The starting design was a 65-residue minibinder that sat against a hydrogenase maturation protease from the PVC group of bacteria, using mainly its first and third helices. All structures and binding outcomes here were computed, and none was measured in an experiment.

Target sequence: MGHWPLDIETPKPLLVYGYGNPGRQDDGVGVALAEELEAWARAEGVEGVVFDTNYQLNAEDALAVAEARAVVFIDAAAEGAEPFEFRRLKPRGEIAFSTHAMSPESVLALAEELYGATPPAWLLAIRGHSWEPNEPATPAALAHLAAAAAFLRKWIRPPRSGSAESGAPGHPCEALRPGPDGGDHCRRERE

Starting binder: MRTFKSKEERREYQRQAVVKKQLKKYYPDLSEKNIKRILEIAKEIGDEGYDYILEQVEKRKKEEQ

Co-folded model of the target and the binder:
């Protein structure tokens, strides 16, 4: 609840969107991570970031994507790298016109189609292990969640460089940062 | 910045906005009054109402391709 930047006079935020089904064991870790990061951001005074969660992505998420300067989607994956994979996304997909679940690439494609918006976007896929109904997340998935949390906290709020006279003390950097393939934008603002 | 009473209210607002944008794009001859009535009816019906609108939008989109 609280604030949601829906007009052009508010600087566009980084959108962090965790999705999955908490009722299906490890499928809930994407939601859990987004909630943990929201609590962290509030406690640490991190600005310029908004958090959302849902059990799936829907077409309405295209508006939030269009209003973001960058997007990080977080979900669980049954396969792939441990503890998690972090990769750049491109808009792709044909299914954009229903209340059924959408892929993050499809939501990006819809945002481009309707709003002309193509913010850079990433997927952080937390490696899960088990998907049983009404069971708590596995210890392995919780360890992977912790690793992903440490990674994303630094990605969202990178440590200050050694320059003391840069003029951006403590303010969280809203700059975009690609995954391991390089390319940096401003990581922090000077004050 | 907009303030909502709940997450559900915010998501409904976003849903209305996205469907409105699709209607304007694929049915450009609809008046604002007609779009408003369509969206009000969809909200009253719920998911099935929105699904019907989006199916019509998808059909129109495919006809234009």
């Amino acid at each position: 609840m609280g604030h949601w930047p829906l007009d052009i006079e508010t600087p566009k935020p980084l959108l962090v969107y965790g999705y999955g089904n908490p009722g299906r064991q490890d499928d809930g870790v994407g939601v859990a991570l987004a909630e943990e990061l929201e609590a962290w951001a509030r406690a640490e005074g991190v600005e310029g970031v908004v958090f959302d969660t849902n059990y799936q992505l829907n077409a309405e998420d295209a508006l939030a994507v269009a209003e973001a300067r960058a997007v990080v989607f977080i979900d669980a994956a049954a396969e792939g790298a441990e503890p998690f994979e972090f990769r750049r996304l491109k808009p792709r997909g044909e299914i954009a016109f229903s209340t059924h679940a959408m892929s993050p690439e499809s939501v990006l494609a819809l945002a481009e189609e309707l709003y002309g918006a193509t913010p850079p976007a990433w997927l952080l896929a937390i490696r899960g292990h088990s998907w049983e109904p009404n069971e708590p997340a596995t210890p392995a998935a919780l360890a992977h969640l912790a690793a992903a949390a440490a990674f994303l906290r630094k990605w969202i709020r990178p440590p200050r460089s050694g320059s003391a006279e840069s003029g951006a003390p403590g303010h969280p950097c809203e700059a975009l940062r690609p995954g391991p393939d390089g390319g940096d934008h401003c990581r922090r603002e000077r004050e | 910045m907009r303030t909502f009473k709940s997450k559900e209210e915010r998501r409904e607002y976003q849903r209305q906005a996205v469907v409105k944008k699709q209607l304007k794009k694929y049915y450009p001859d609809l008046s604002e009054k007609n779009i408003k009535r369509i969206l009000e009816i969809a909200k009253e019906i719920g998911d099935e109402g929105y699904d019907y609108i989006l199916e019509q939008v998808e059909k129109r989109k495919k006809e234009e391709q």

The binder's opening loop lay along the target's N-terminus. Its first helix ran past the target's acidic Asp52, Glu60 and Asp61, across Leu63, and on to Glu113, Leu114 and Tyr115. Its third helix rested on the target loop carrying Phe97. This design served as the baseline until a mutant outperformed it.

The first mutant had tyrosine in place of Arg11 and arginine in place of Lys25, and its predicted interaction lost a great deal of strength. In the binder's first helix, Arg11 had formed salt bridges with the target's Asp52, Glu60 and Asp61 and a hydrogen bond to Tyr17, while Lys25 had bonded to the backbone of Glu113. The mutant could not be placed reliably. Removing a positive charge among acids was a plausible cause, but the substitutions could not be judged separately.

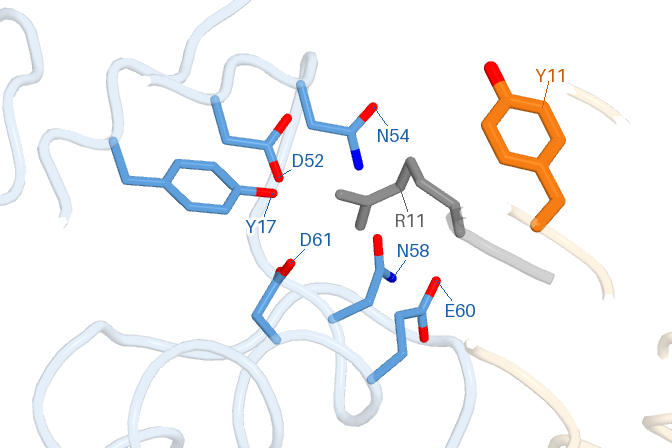
Tyrosine in place of Arg11, overlaid on the baseline pose near target Asp52, Glu60 and Asp61, with the old side chain gray, the new one orange and target residues blue. Dashes in these pictures mark polar contacts in a single prediction; the text goes by what most predictions agree on, which may be fewer bonds.

Tryptophan in place of Lys25 was a probable impairment. The lysine's hydrogen bond to the target's Glu113 backbone disappeared, and the tryptophan found no lasting contact. A flexible, positive side chain presumably suited this acidic spot better than a bulky ring. The baseline stood.

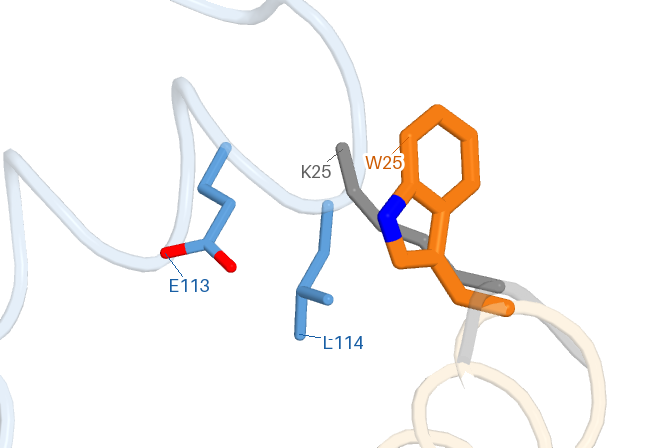
Tryptophan in place of Lys25, beside target Glu113 and Leu114.

With valine in place of Ala17 and phenylalanine in place of Tyr26, the binder was predicted to grip far more loosely. Valine packed against the target's Trp4 and Leu63, where alanine had only grazed Leu63 and Tyr115. Phenylalanine, however, lacked the hydroxyl for tyrosine's hydrogen bond to Glu113 and scarcely reached that residue. The binder's Leu54 also left the target's Phe97. These losses may have outweighed the new packing.

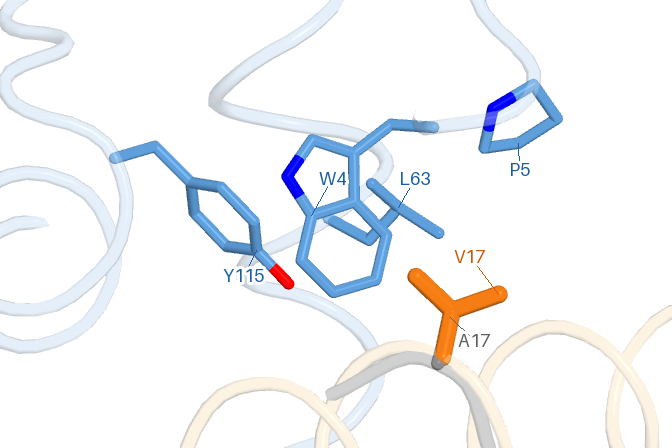
Valine in place of Ala17, with target Trp4, Leu63 and Tyr115.

The mutant with tyrosine in place of Lys7 and histidine in place of Lys61 was classed as strongly reducing predicted affinity. Lys7, early in the first helix, had paired with the target's Asp52 and hydrogen-bonded to Thr53. Lys61, in the third helix, had lain against Phe97 and paired with Glu113. Neither replacement is normally positive, so both salt bridges were at risk, and no dependable pose emerged.

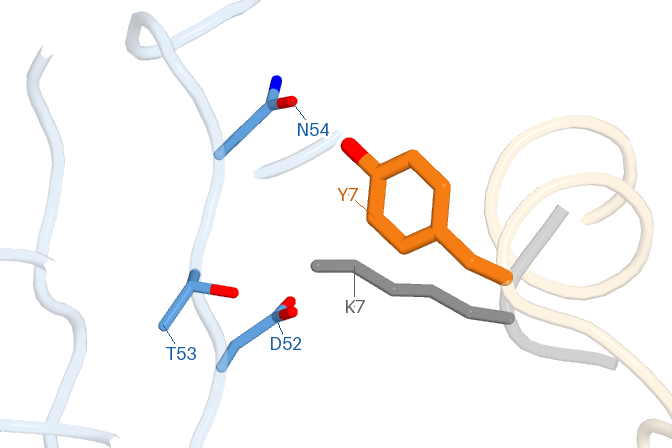
Tyrosine in place of Lys7, overlaid on the baseline pose by target Asp52, Thr53 and Asn54.

When lysine was put in place of Gln14, predicted binding went down sharply. Glutamine had packed against the target's Leu63 from the middle of the first helix, whereas the lysine mutant had no trustworthy placement. The contacts did not explain this, since a positive charge seemed reasonable so near the target's acids.

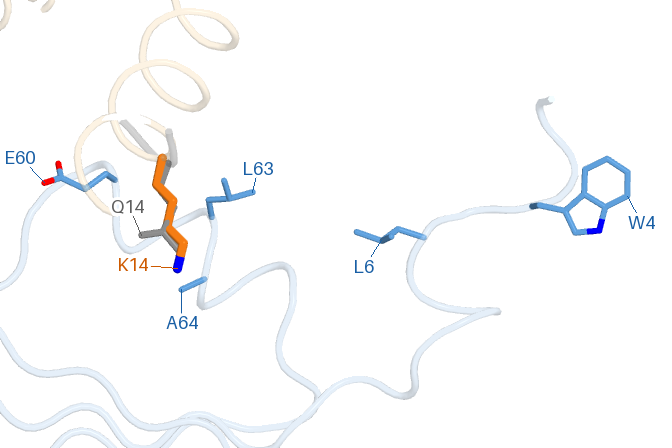
Lysine in place of Gln14, with target Glu60, Leu63 and Ala64.

With tryptophan in place of Val18 and serine in place of Tyr26, the modelled interaction was badly undermined. Valine had nestled against the target's Glu60 and Leu63, and tyrosine had reached Glu113. The pose became uncertain. Tryptophan may have been too large for its space, serine too short for its partner, or both.

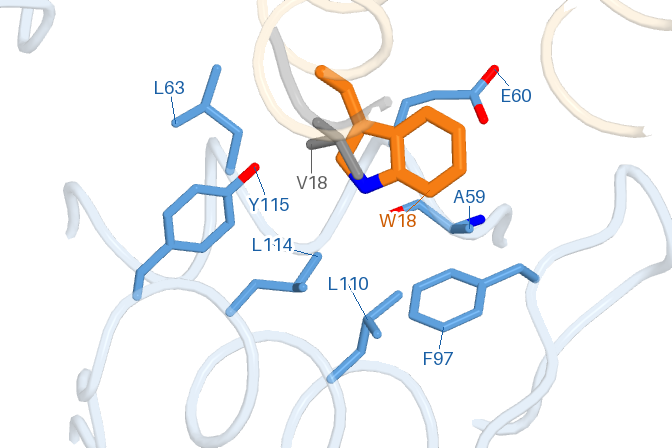
Tryptophan in place of Val18, among target Glu60, Leu63, Leu114 and Tyr115.

The interaction made with methionine in place of Arg10 was predicted to be much weaker than the baseline's. This first-helix arginine had packed against the target's Trp4 and formed a salt bridge with Asp52. Methionine offered a long, flexible chain without the charge, and the mutant found no convincing pose, suggesting that packing alone was insufficient.

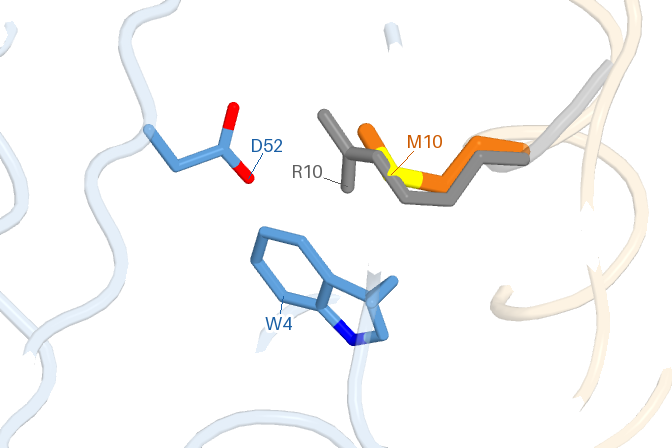
Methionine in place of Arg10, overlaid on the baseline pose by target Trp4 and Asp52.

Asparagine in place of Arg10 was a probable severe impairment. Although polar, asparagine is short and neutral, and this binder could not be positioned reliably either. Together, the two substitutions pointed to the salt bridge with the target's Asp52 as what both lacked.

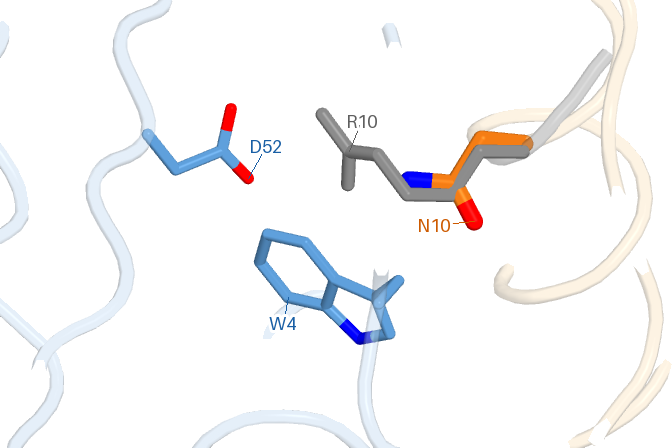
Asparagine in place of Arg10, overlaid on the baseline pose by target Trp4 and Asp52.

Given leucine in place of Phe4 and methionine in place of Arg11, the binder was expected to hold far more loosely. Phe4, in the opening loop, had only brushed the target's N-terminal residues, while Arg11 had engaged the acidic cluster. No clear pose remained. The lost charge was the likelier cause, though it was not tested alone.

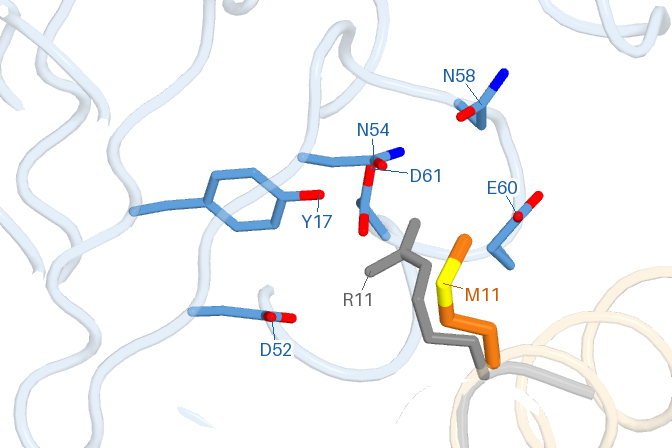
Methionine in place of Arg11, overlaid on the baseline pose near target Asp52, Glu60 and Asp61.

Tyrosine in place of Arg2 with threonine in place of Lys7 was classed as strongly affinity-reducing in the prediction. Arg2 had packed against the target's Leu6 and shared a backbone hydrogen bond with Trp4, a bond that need not depend on the side chain. Threonine could not reproduce lysine's salt bridge with Asp52, which may have been why the placement became unreliable.

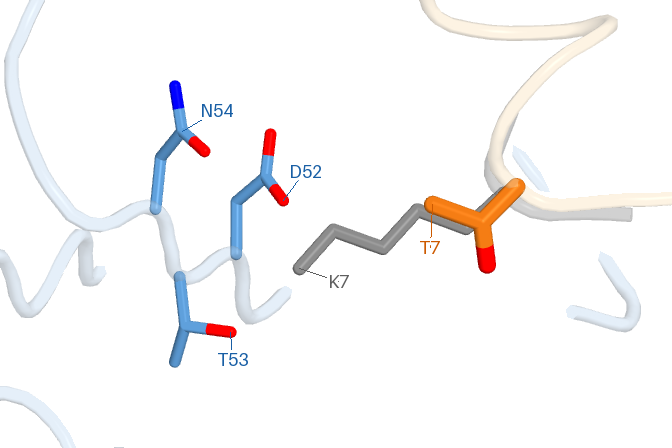
Threonine in place of Lys7, overlaid on the baseline pose by target Asp52 and Thr53.

When tyrosine was put in place of Phe4 and glutamine in place of Lys21, computed binding fell steeply. Tyrosine skimmed the target's N-terminus much as phenylalanine had. Glutamine kept lysine's packing against the target's Leu114 and Tyr115 and added a hydrogen bond to the Leu114 backbone. These contacts left the decline unexplained, and showed that an extra hydrogen bond did not guarantee a better design.

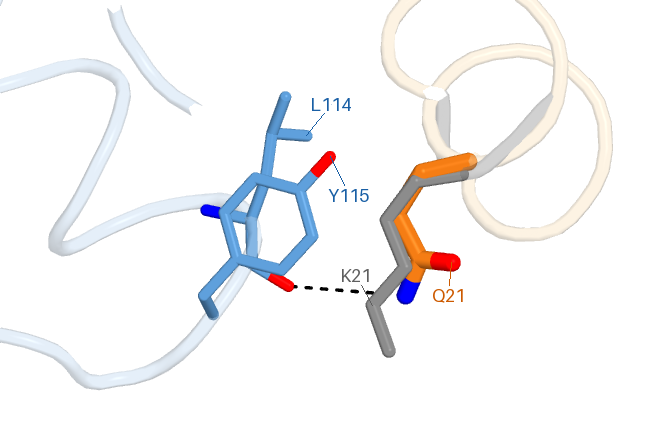
Glutamine in place of Lys21, with target Leu114 and Tyr115.

With glutamate in place of Lys7, the predicted interaction was severely undermined. A residue that had paired with the target's Asp52 now shared its negative charge, and no credible pose was found. Repulsion may have contributed, although the loss of the salt bridge, common to the neutral replacements too, might have sufficed.

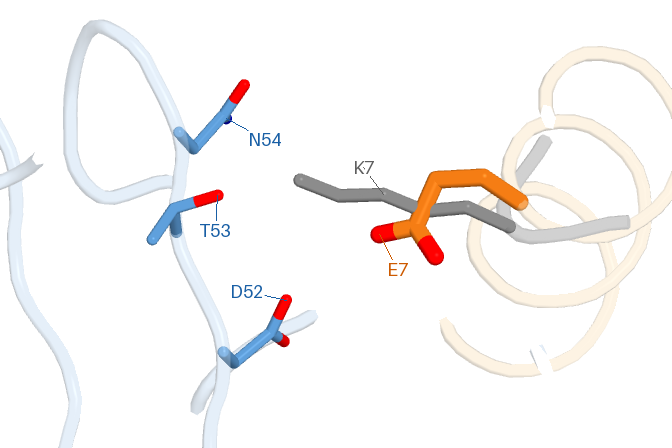
Glutamate in place of Lys7, overlaid on the baseline pose by target Asp52 and Thr53.

The mutant with tyrosine in place of Arg15 lost much of the baseline's predicted strength. This first-helix arginine had packed against the target's Glu60 without a salt bridge, yet replacing it left the pose in doubt. Its flexibility, or its charge near an acidic surface, may have mattered more than that contact implied.

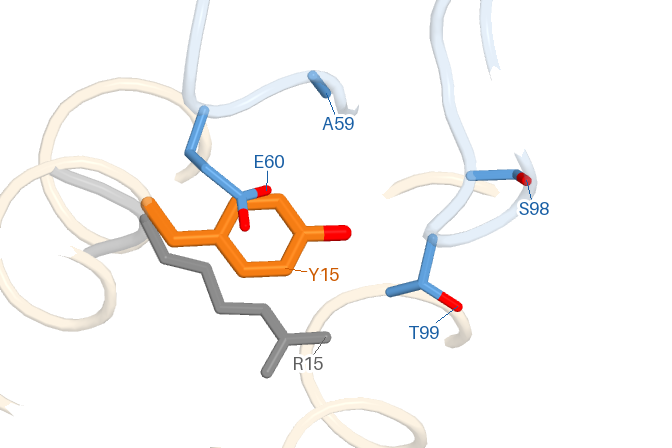
Tyrosine in place of Arg15, overlaid on the baseline pose near target Ala59 and Glu60.

Threonine in place of Tyr26 was a probable major impairment. Tyrosine had both packed against and hydrogen-bonded to the target's Glu113, while this mutant had no settled pose. Threonine and serine carry a hydroxyl without the reach, and phenylalanine has the ring without the hydroxyl, so the position appeared to need both.

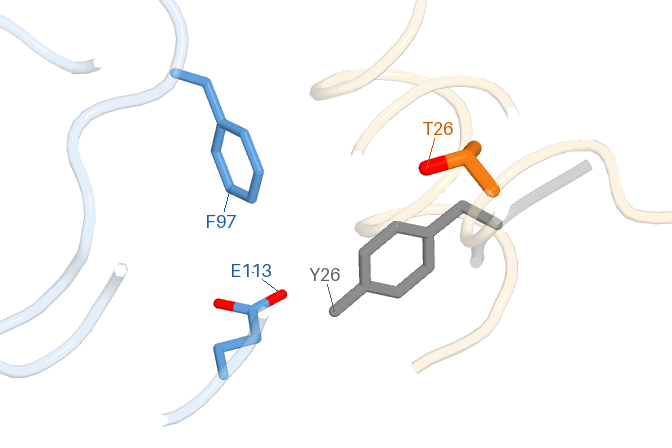
Threonine in place of Tyr26, with target Phe97 and Glu113.

With glutamate in place of Lys7 and alanine in place of Val18, the modelled grip was far looser than the baseline's, and the placement again uncertain. Alanine offered less surface than valine to the target's Glu60 and Leu63. However, the charge reversal beside Asp52 had already been very damaging alone, so little could be inferred about alanine.

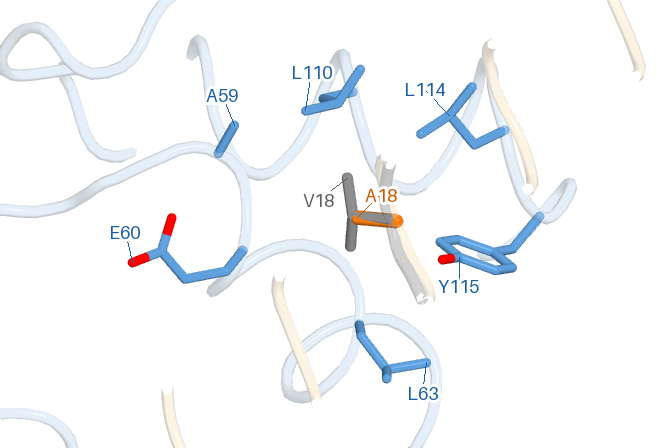
Alanine in place of Val18, overlaid on the baseline pose near target Glu60 and Leu63.

Leucine in place of both Arg2 and Lys7 was classed as greatly reducing expected affinity. The binder gave up two positive charges, one in the loop by the target's Trp4 and Leu6 and one facing Asp52 and Thr53, and had no reliable pose. Leucine's inability to make the lysine's polar contacts was a possible reason. The starting design remained the baseline.

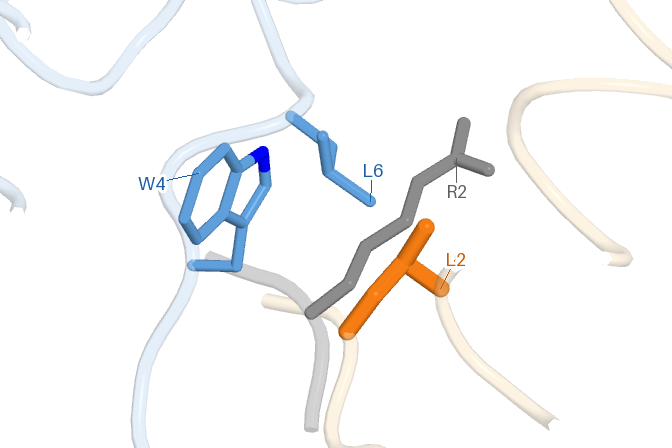
Leucine in place of Arg2, overlaid on the baseline pose by target Trp4 and Leu6.

When arginine was put in place of Gln14 and threonine in place of Val19, predicted binding went up. Where glutamine had touched only the target's Leu63, arginine packed against Glu60, Leu63 and Ala64 and formed a salt bridge with Asp52. Position 19 made no steady contact before or after, so arginine was the likelier contributor, though it was not isolated. Because lysine had fared badly here, arginine's longer reach and broad, flat tip probably mattered beyond its charge. The pose also shifted, and the binder's Arg11 let go of the target's Tyr17, Asp52 and Asp61. Both substitutions were carried into the new baseline.

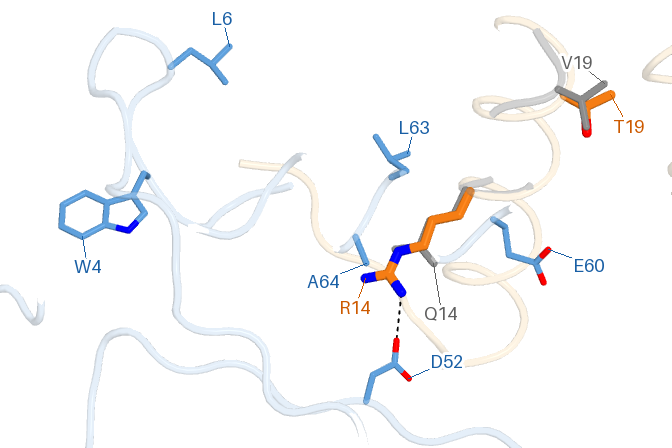
Arginine in place of Gln14 and threonine in place of Val19, with target Asp52, Glu60, Leu63 and Ala64.

Once leucine was put in place of Gln22 on that baseline, the predicted interaction was strengthened. In the shifted pose, this first-helix glutamine had touched only the target's Leu114, whereas leucine packed against both Leu114 and Phe97. A nonpolar side chain presumably fitted better between these hydrophobic residues. In the binder's third helix, Leu54 regained its contact with Phe97 and Glu58 gained hydrogen bonds to the target's Ser98, although Lys25 lost its bond to the Glu113 backbone. The substitution was kept.

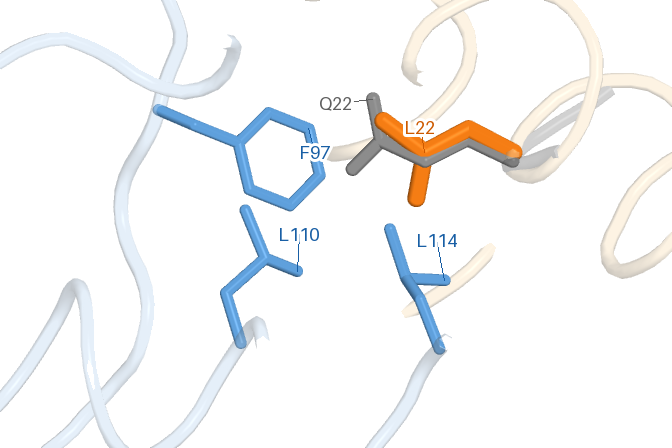
Leucine in place of Gln22, with target Phe97, Leu110 and Leu114.

That mutant, carrying Arg14, Thr19 and Leu22, was the best overall. It was predicted to bind far better than the starting design, with a confidently modelled interface.

Final binder: MRTFKSKEERREYRRQAVTKKLLKKYYPDLSEKNIKRILEIAKEIGDEGYDYILEQVEKRKKEEQ

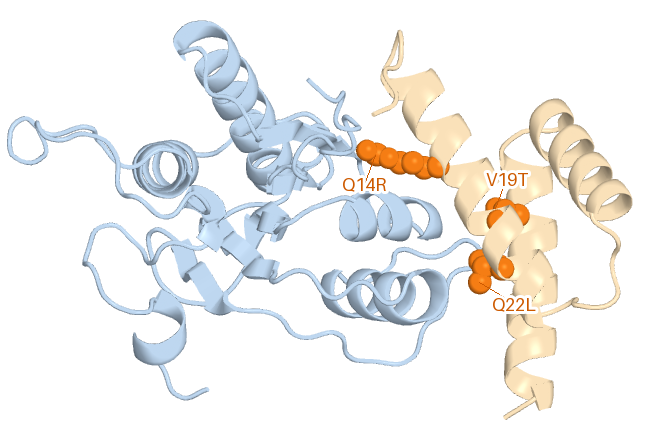
The final complex, with the target pale blue, the binder pale orange and the side chains that differ from the start as orange spheres.

For this target, the predictions favored a first helix that presented arginines to the acidic patch, with the binder's Arg10 and Arg14 pairing with Asp52, and Arg11 and Arg15 meeting Glu60. Further along they favored hydrophobic packing, with the binder's compact Val18 against Leu63 and Tyr115, the long chain of Lys21 against Leu114 and Tyr115, and Leu22 against Phe97 and Leu114. The target's Phe97 was also covered by the binder's Leu54, Val57 and Glu58, while its Glu113 took salt bridges from Lys25 and Lys61 and a hydrogen bond from Tyr26.

The predictions argued against neutral residues at binder positions 10 and 15, lysine at 14, tryptophan at 25, and losing tyrosine's ring or hydroxyl at 26. They also disfavored glutamate at 7, although Lys7 no longer made a steady contact in the final pose. Replacements at 11, 18, 21 and 61 fared poorly only in pairs, so the case for keeping those residues was less certain.